# Designing a minibinder for a DUF1292 protein

The target is a DUF1292 domain-containing protein from Clostridiaceae.

Target sequence: MKDKIYSFRNENGDLLSYIVKEQLSVNSNDYIIMTPEKNKSKIEVYKYNYDEDNEALELVDDEKTIKMLKTISKVM

Starting binder: MSEFEEALEEFIEELEEKIEEAGEDEKVEVDVEEFEEIGELYEEFFGEMPSIVFPIFLVMLEQNEEGGIAYLSKENARKLLKFVRMLLRKARRR

Computed backbone of the complex, before any changes:
Amino acid sequence: MKDKIYSFRNENGDLLSYIVKEQLSVNSNDYIIMTPEKNKSKIEVYKYNYDEDNEALELVDDEKTIKMLKTISKVM
Amino acid sequence: MSEFEEALEEFIEELEEKIEEAGEDEKVEVDVEEFEEIGELYEEFFGEMPSIVFPIFLVMLEQNEEGGIAYLSKENARKLLKFVRMLLRKARRR
């Protein structure tokens, strides 16, 4: 499977680049699991939303959610 | 009506038909270049690419692609449909 790059600008205008590893849907929540291009040993999980004409991307740092995703993910 | 809106309407109509026609265990076929074209038209329409979710859907298509066609579950196709419907609503409100 070829790795794909996902990039976005944060609130400060910084361009952040990630390698996308997995996309999951769990309990009606959509998650994307990515590694920073600059630190490939680090795995970050983002929740994304596209409801009611709003788009959001939030870093997941909740221990309960991370623990649950680890039981499902193929890459965590 | 803009080129962007026309492309979205066409994409949505085709996707709706494919989702309806697919059996529950069948894949829904999505033309990756067609979706990429929507991205180009989006950027022209708004003057930049402000959508943070559009590239996520593009990655989803490319990871399920064989020969330019993405093979999506009905669940993922419905998510894509929801997203492109949102894009059309935003375009019509401008």
């Amino acid at each position: 499977m070829k790795d794909k790059i996902y990039s976005f600008r944060n609130e400060n205008g910084d361009l952040l680049s990630y390698i996308v590893k997995e996309q999951l849907s769990v309990n009606s929540n959509d998650y994307i699991i990515m590694t920073p291009e600059k630190n490939k040993s680090k795995i970050e999980v983002y929740k994304y939303n596209y409801d009611e004409d709003n788009e959001a991307l939030e870093l997941v740092d909740d221990e309960k959610t991370i623990k649950m995703l680890k039981t499902i993910s193929k890459v965590m | 009506m803009s080129e962007f809106e026309e492309a979205l309407e066409e994409f949505i109509e085709e996707l709706e038909e494919k989702i309806e026609e697919a059996g529950e265990d069948e894949k829904v076929e999505v033309d990756v270049e067609e979706f990429e074209e929507i991205g180009e038209l989006y950027e022209e329409f708004f003057g930049e690419m402000p959508s943070i979710v559009f590239p996520i859907f593009l990655v989803m298509l490319e990871q399920n692609e064989e020969g330019g066609i993405a093979y999506l579950s009905k669940e993922n196709a419905r998510k894509l449909l929801k997203f492109v419907r949102m894009l059309l609503r935003k375009a019509r409100r401008r």

All structures here are predicted, and every verdict on binding is computed from their interfaces rather than measured.

## The helical binding face

What happens with P55→I, where the proline in the binder's helix 3 rests against the target's Y6? The modelled interaction gets weaker. Isoleucine still meets Y6, but the binder's I52 slips away from target E55 and A56. Proline may help set the path of the neighbouring loop.

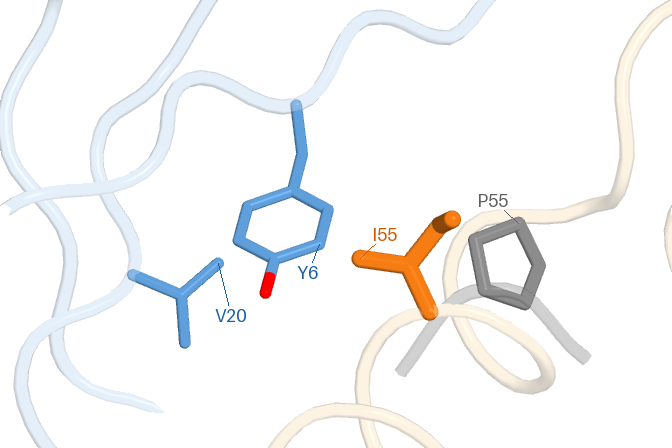
P55→I beside target Y6 and V20, with the old side chain gray, the new one orange and the target's residues blue. In every panel, a dashed line is a polar contact in that particular model; the text goes by what most predictions agree on, which may be fewer bonds.

In helix 4, M86 lies across the target's Y50, D53 and E55. How does M86→I fare? It weakens the modelled interaction. Isoleucine keeps Y50 but trades the others for D51 and E52, so the shorter, branched chain probably lacks methionine's reach.

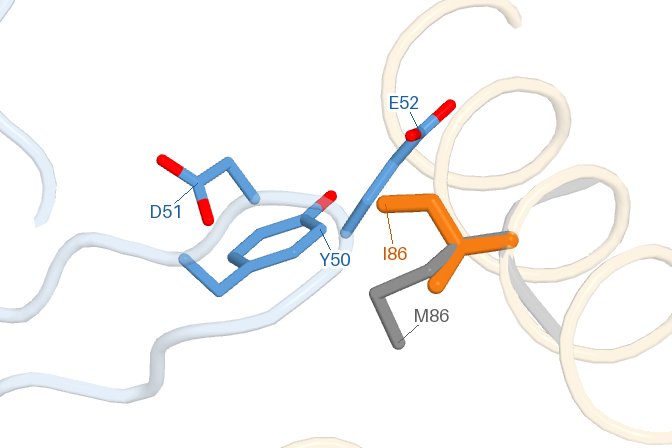
M86→I near target Y50, D51 and E52, with the old binder laid onto the new pose.

Also in helix 4, K79 hydrogen-bonds to the target's S25 and forms a salt bridge with D30. What does K79→V do? The modelled interaction becomes much weaker. Valine touches target Q23, D30 and Y48, but seems too small to repay the lost polar bonds.

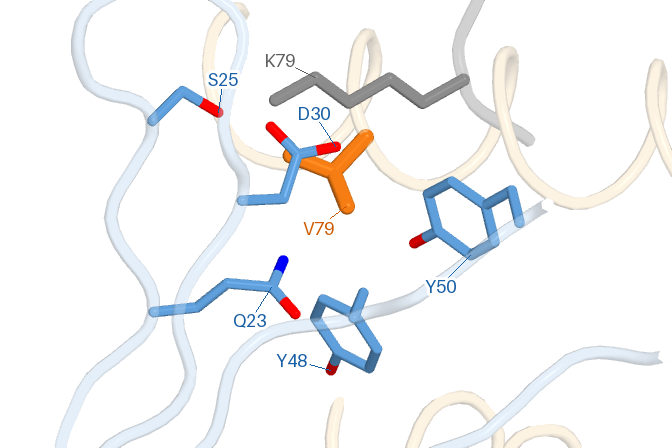
K79→V with target Q23, S25, D30 and Y48.

Next, what about F54→K + R89→Y, where F54 only grazes the target's E55 and R89 pairs with its D53? The predicted interaction is far weaker. The binder cannot be placed reliably, so no new contacts can be read, and neither edit can be blamed alone.

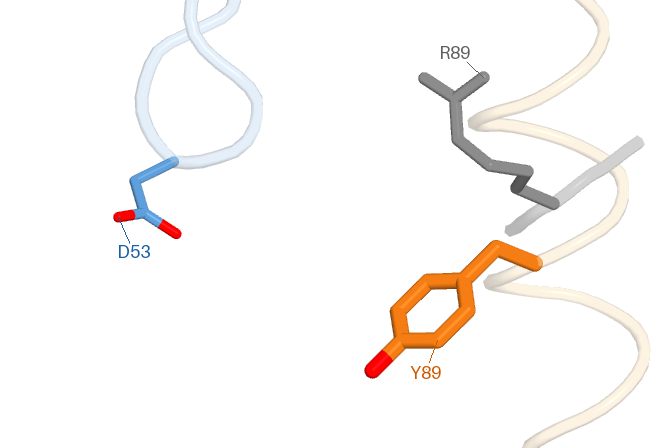
R89→Y and target D53.

L87, in helix 4, just brushes the target's E55. Does L87→Y matter? It does: the modelled interaction weakens sharply. Tyrosine finds no lasting partner, and the binder's R89 loses its salt bridge to target D53. The ring may disturb how the helices sit together.

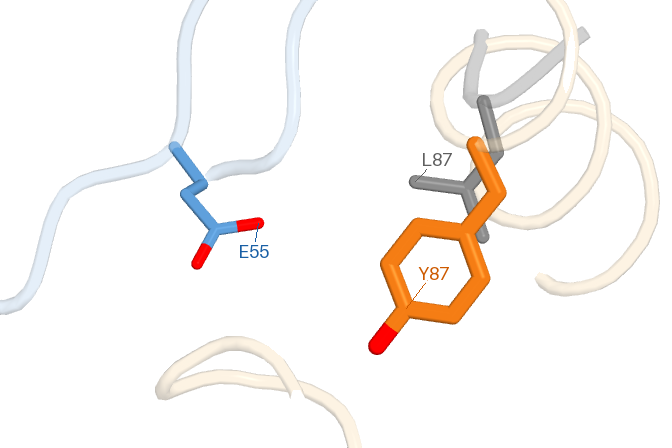
L87→Y and target E55.

In helix 3, V53 touches the target's Y50 and E55, bonding to the latter through the backbone, while I56 nestles among Y6, I32 and Y48. What follows from V53→K + I56→M? A much weaker modelled interaction, with no trustworthy placement. A charge beside this hydrophobic patch could be costly, but the edits cannot be separated.

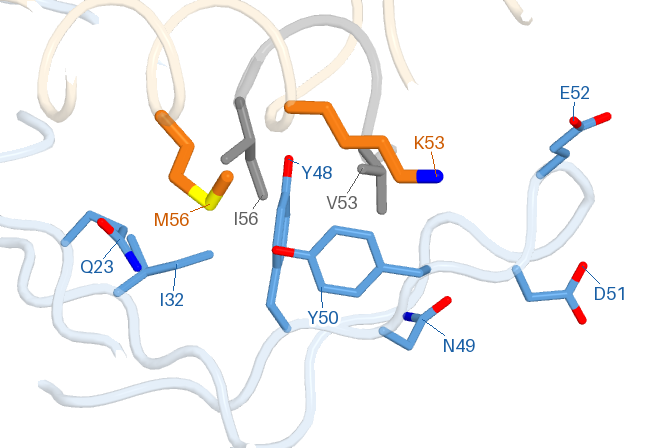
V53→K + I56→M near target I32, Y48 and Y50.

## Around the target's D30 and K4

Return to the binder's K79, bonded to target S25 and D30. What does K79→M give? The modelled interaction gets stronger, and this variant becomes the baseline. Methionine lies against target L24 and D30, and the binder shifts, bringing its F57 onto target Y48. Given the valine result, the site seems to favor a long nonpolar chain.

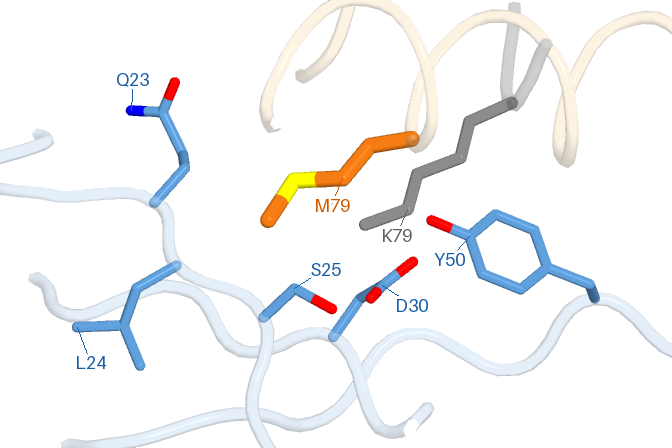
K79→M with target L24, S25 and D30.

E62, in helix 3, lightly touches the target's K2 and K4. What comes of E62→D? The modelled interaction stays about the same, and the edit is not kept. Aspartate sits against K4 with the same charge, which likely explains the tie.

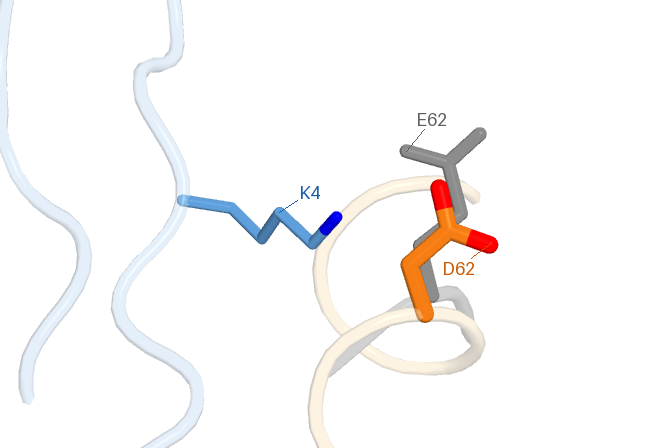
E62→D beside target K4.

The binder's F57 now lies against target Y48 and Y50, and L87 still skims E55. How does F57→Y + L87→F turn out? The modelled interaction is far weaker. Y57 keeps Y48 and hydrogen-bonds to Y50, while F87 remains marginal. A ring at 87 is again suspect, though this pair cannot establish that.

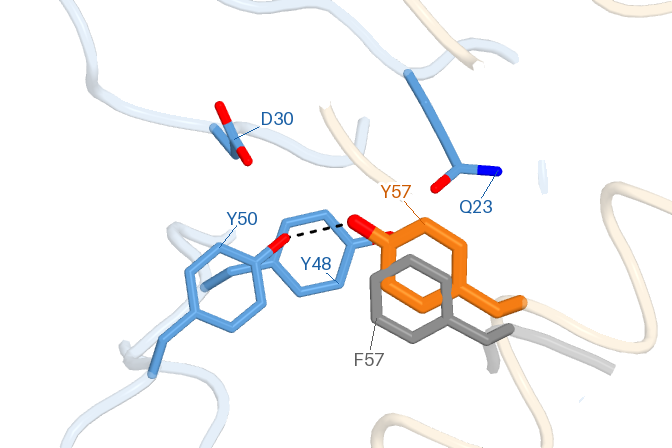
F57→Y near target Y48 and Y50.

## Helix 3 and the target's N-terminal end

What about V59→F, where the binder's valine fits against target K4 and V20? The modelled interaction drops steeply. Phenylalanine touches K4 and Y6 instead, and the binder's Q63 loses contact with target M1 and hydrogen bonds to K2 and V20. The ring probably props this end of the helix away.

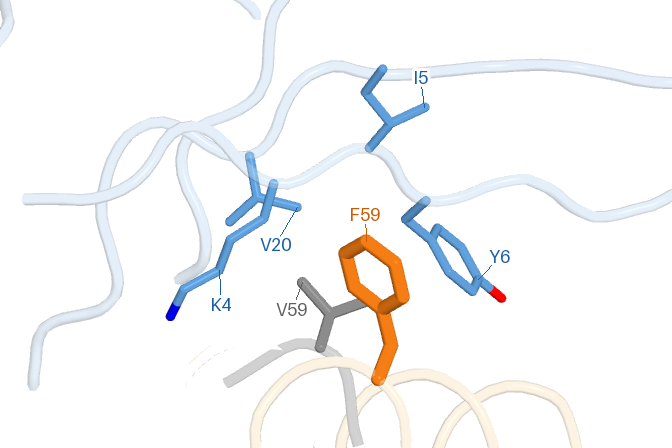
V59→F among target K4, Y6 and V20.

E65, in a binder loop, shares a backbone hydrogen bond with target K2, while K90 in helix 4 touches E52 and pairs with E55. Where does E65→G + K90→T lead? To a much weaker modelled interaction. Glycine holds no contact, and threonine hardly reaches E52. Either a looser loop or the missing positive charge could be responsible.

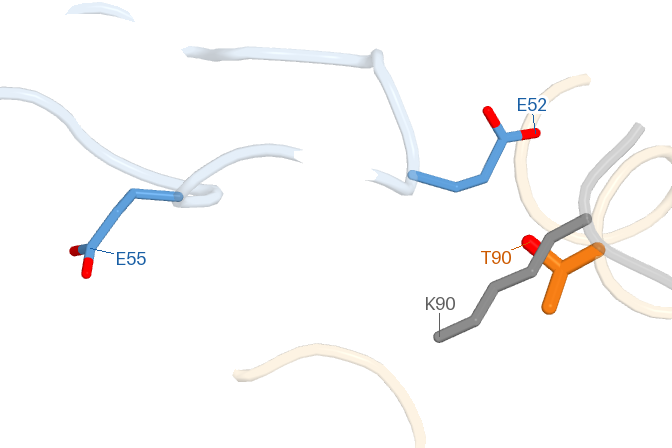
K90→T near target E52 and E55.

The binder's Q63 touches target M1, K4 and V20 and hydrogen-bonds to the backbone of K2 and V20. What does Q63→E do? It greatly weakens the modelled interaction. Glutamate only grazes V20, plausibly because it lacks the amide that donates hydrogen bonds to backbone carbonyls.

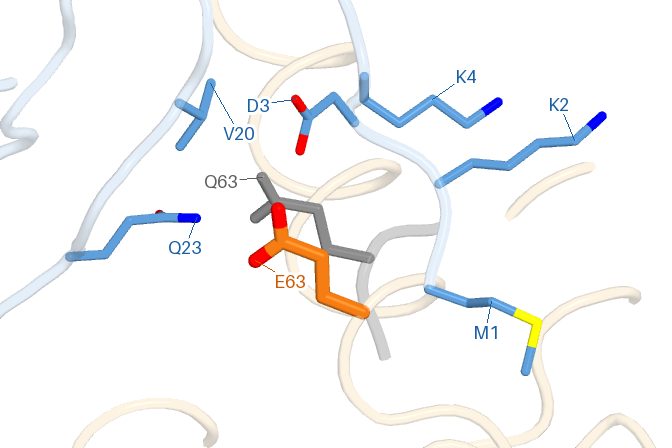
Q63→E near target M1, K2, K4 and V20.

And V53→I + Q63→E, which changes that same glutamine along with a valine touching target Y48 and A56? The modelled interaction strengthens, making this the baseline. I53 spans target Y48, Y50 and E55 and restores a backbone hydrogen bond to E55, while E63 touches only K4. Since Q63→E alone is costly, the gain probably comes from isoleucine's fuller fit, although V53→I is never tested by itself.

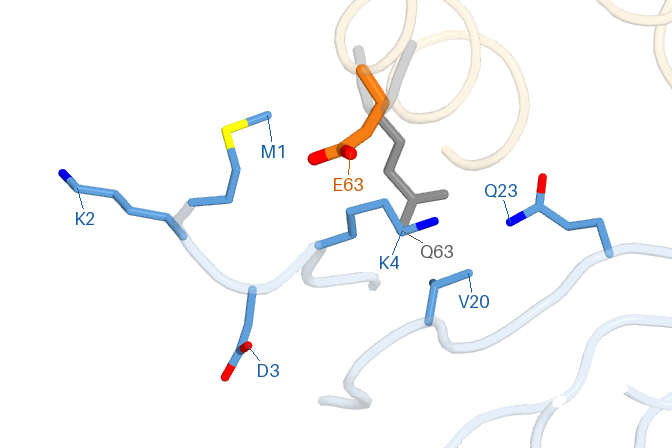
Q63→E, from the paired variant, near target K2, K4 and V20.

## The central patch and its rim

The binder's loop residue I52 makes a backbone hydrogen bond with target Y6 and touches E55 and A56. Its R89 pairs with target E52 and bonds to the Y50 backbone. What results from I52→P + R89→Y? The modelled interaction is much weaker. Proline retains only the Y6 bond, and tyrosine engages nothing consistently. Both losses may contribute.

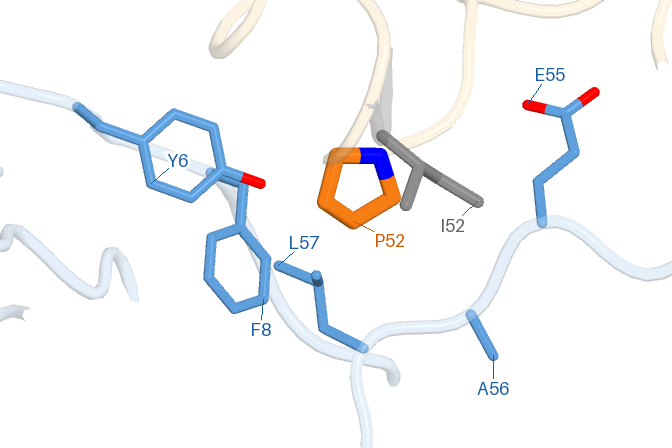
I52→P near target Y6, E55 and A56.

In this baseline, the binder's E62 has no stable target contact. What does E62→D do here? The modelled interaction is essentially unchanged, and glutamate stays. Aspartate makes no lasting contact either, as suits a peripheral position.

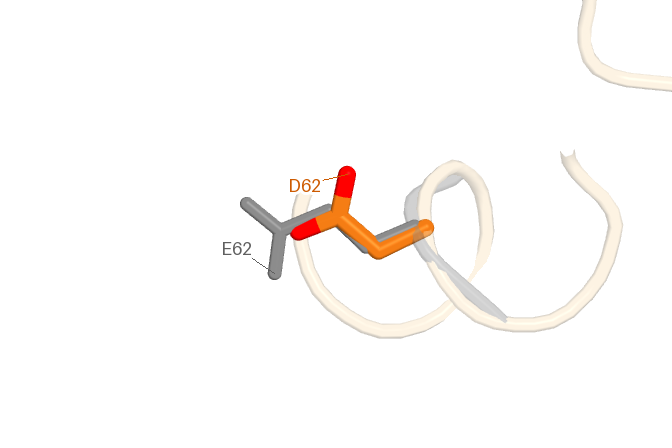
E62→D, with no target residue close enough to draw.

L58 in helix 3 has no regular target partner, whereas M79 contacts target Q23, L24, S25, D30 and Y48. What about L58→M + M79→K? The modelled interaction weakens markedly. M58 stays out of contact, lysine recovers its bonds to S25 and D30, and the binder shifts. This agrees with the earlier preference for methionine at 79, though L58→M may share the cost.

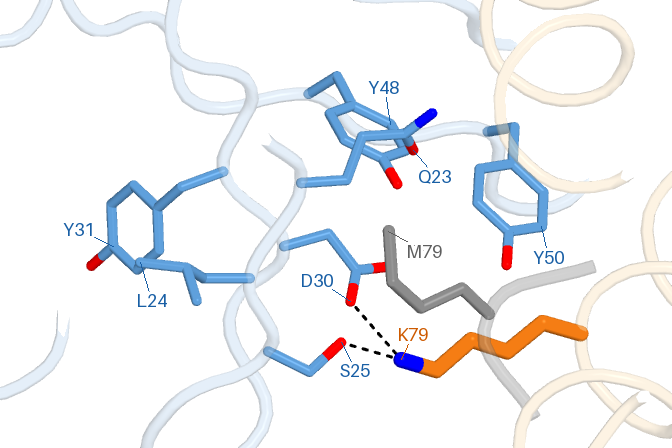
M79→K with target L24, S25, D30 and Y48.

The binder's I56 now sits among target Y6, I32, Y48 and L57. How does the isomeric edit I56→L fare? The modelled interaction grows stronger, and the edit joins the baseline. Leucine keeps those partners and adds a backbone hydrogen bond with target Q23. Branching farther from the backbone may let the helix settle closer.

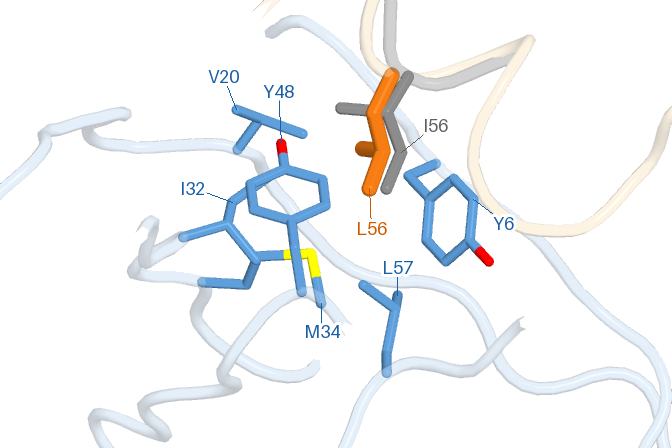
I56→L among target Y6, I32, Y48 and L57.

With I52 still engaging target Y6, E55 and A56, and E75 in helix 4 bonded to the target's S25 backbone, what does I52→R + E75→L bring? A far weaker modelled interaction. Arginine keeps the Y6 bond but turns to target F8, and leucine touches S25 without bonding. The binder's I53 and L56 also lose their backbone bonds, suggesting an unsettled core, though either edit could cause it.

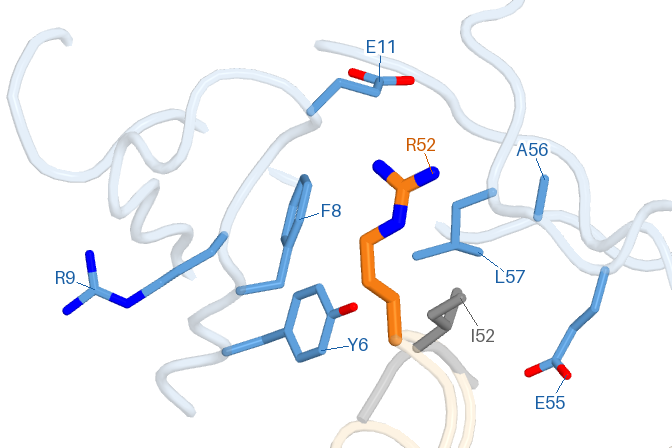
I52→R near target Y6, F8, E55 and A56.

The binder's F57 now only skims target Y48 and Y50, while V59 rests on K4 and V20. What happens with F57→R + V59→L? The modelled interaction falls a long way. Arginine bonds to target Q23 and pairs with D30, but leucine loses V20 and the binder's M79 loses Y48. The new polar bonds apparently cannot offset the poorer fit, whichever edit causes it.

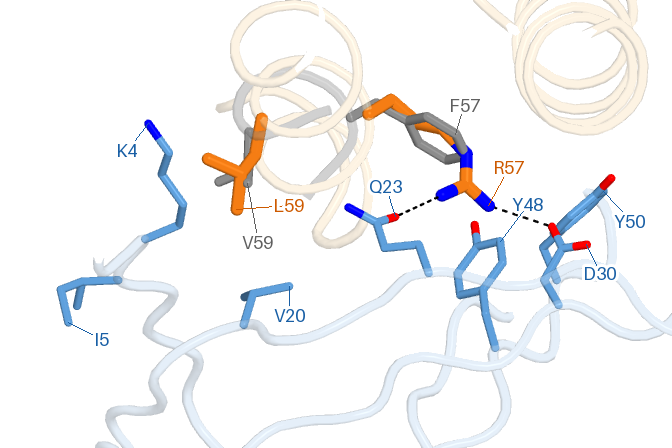
F57→R + V59→L near target K4, V20, Q23 and D30.

## What the target wants

The best design carries V53→I + I56→L + Q63→E + K79→M. Its interface is confidently predicted, and its modelled interaction is far stronger than the starting binder's.

Final binder: MSEFEEALEEFIEELEEKIEEAGEDEKVEVDVEEFEEIGELYEEFFGEMPSIIFPLFLVMLEENEEGGIAYLSKENARMLLKFVRMLLRKARRR

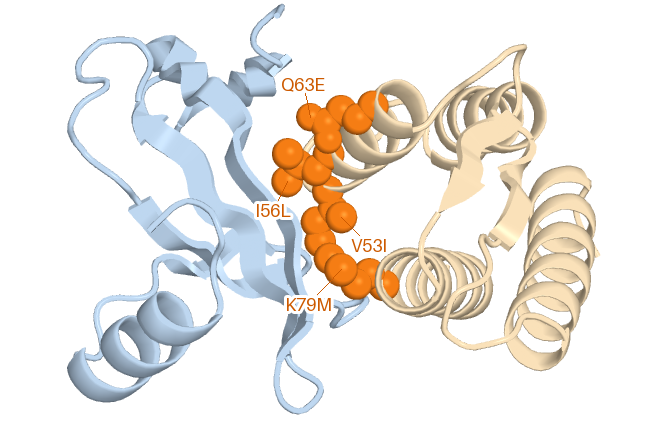
The final complex, with the target pale blue, the binder pale orange and side chains that differ from the start as orange spheres.

The predictions favor a closely fitted hydrophobic centre. That means leucine at binder position 56, against target Y6, I32, Y48 and L57, flanked by isoleucines at 52 and 53, proline at 55 and a small valine at 59. In helix 4 they favor long, flexible methionines, at 79 over target L24 and Y48 and at 86 beside target Y50.

At the rim, the favored design keeps K82, R89, K90 and R93 facing the target's acidic D30, E52, D53 and E55, although no single edit tests these charges. Position 62 accepts either acid, while glutamate at 63 is favored only together with I53.

The predictions argue against short branched residues at 79 and 86, and against aromatic rings at 59 and 87. Variants that put a positive charge at 52, 53, 54 or 57 also fare badly, though always alongside another edit.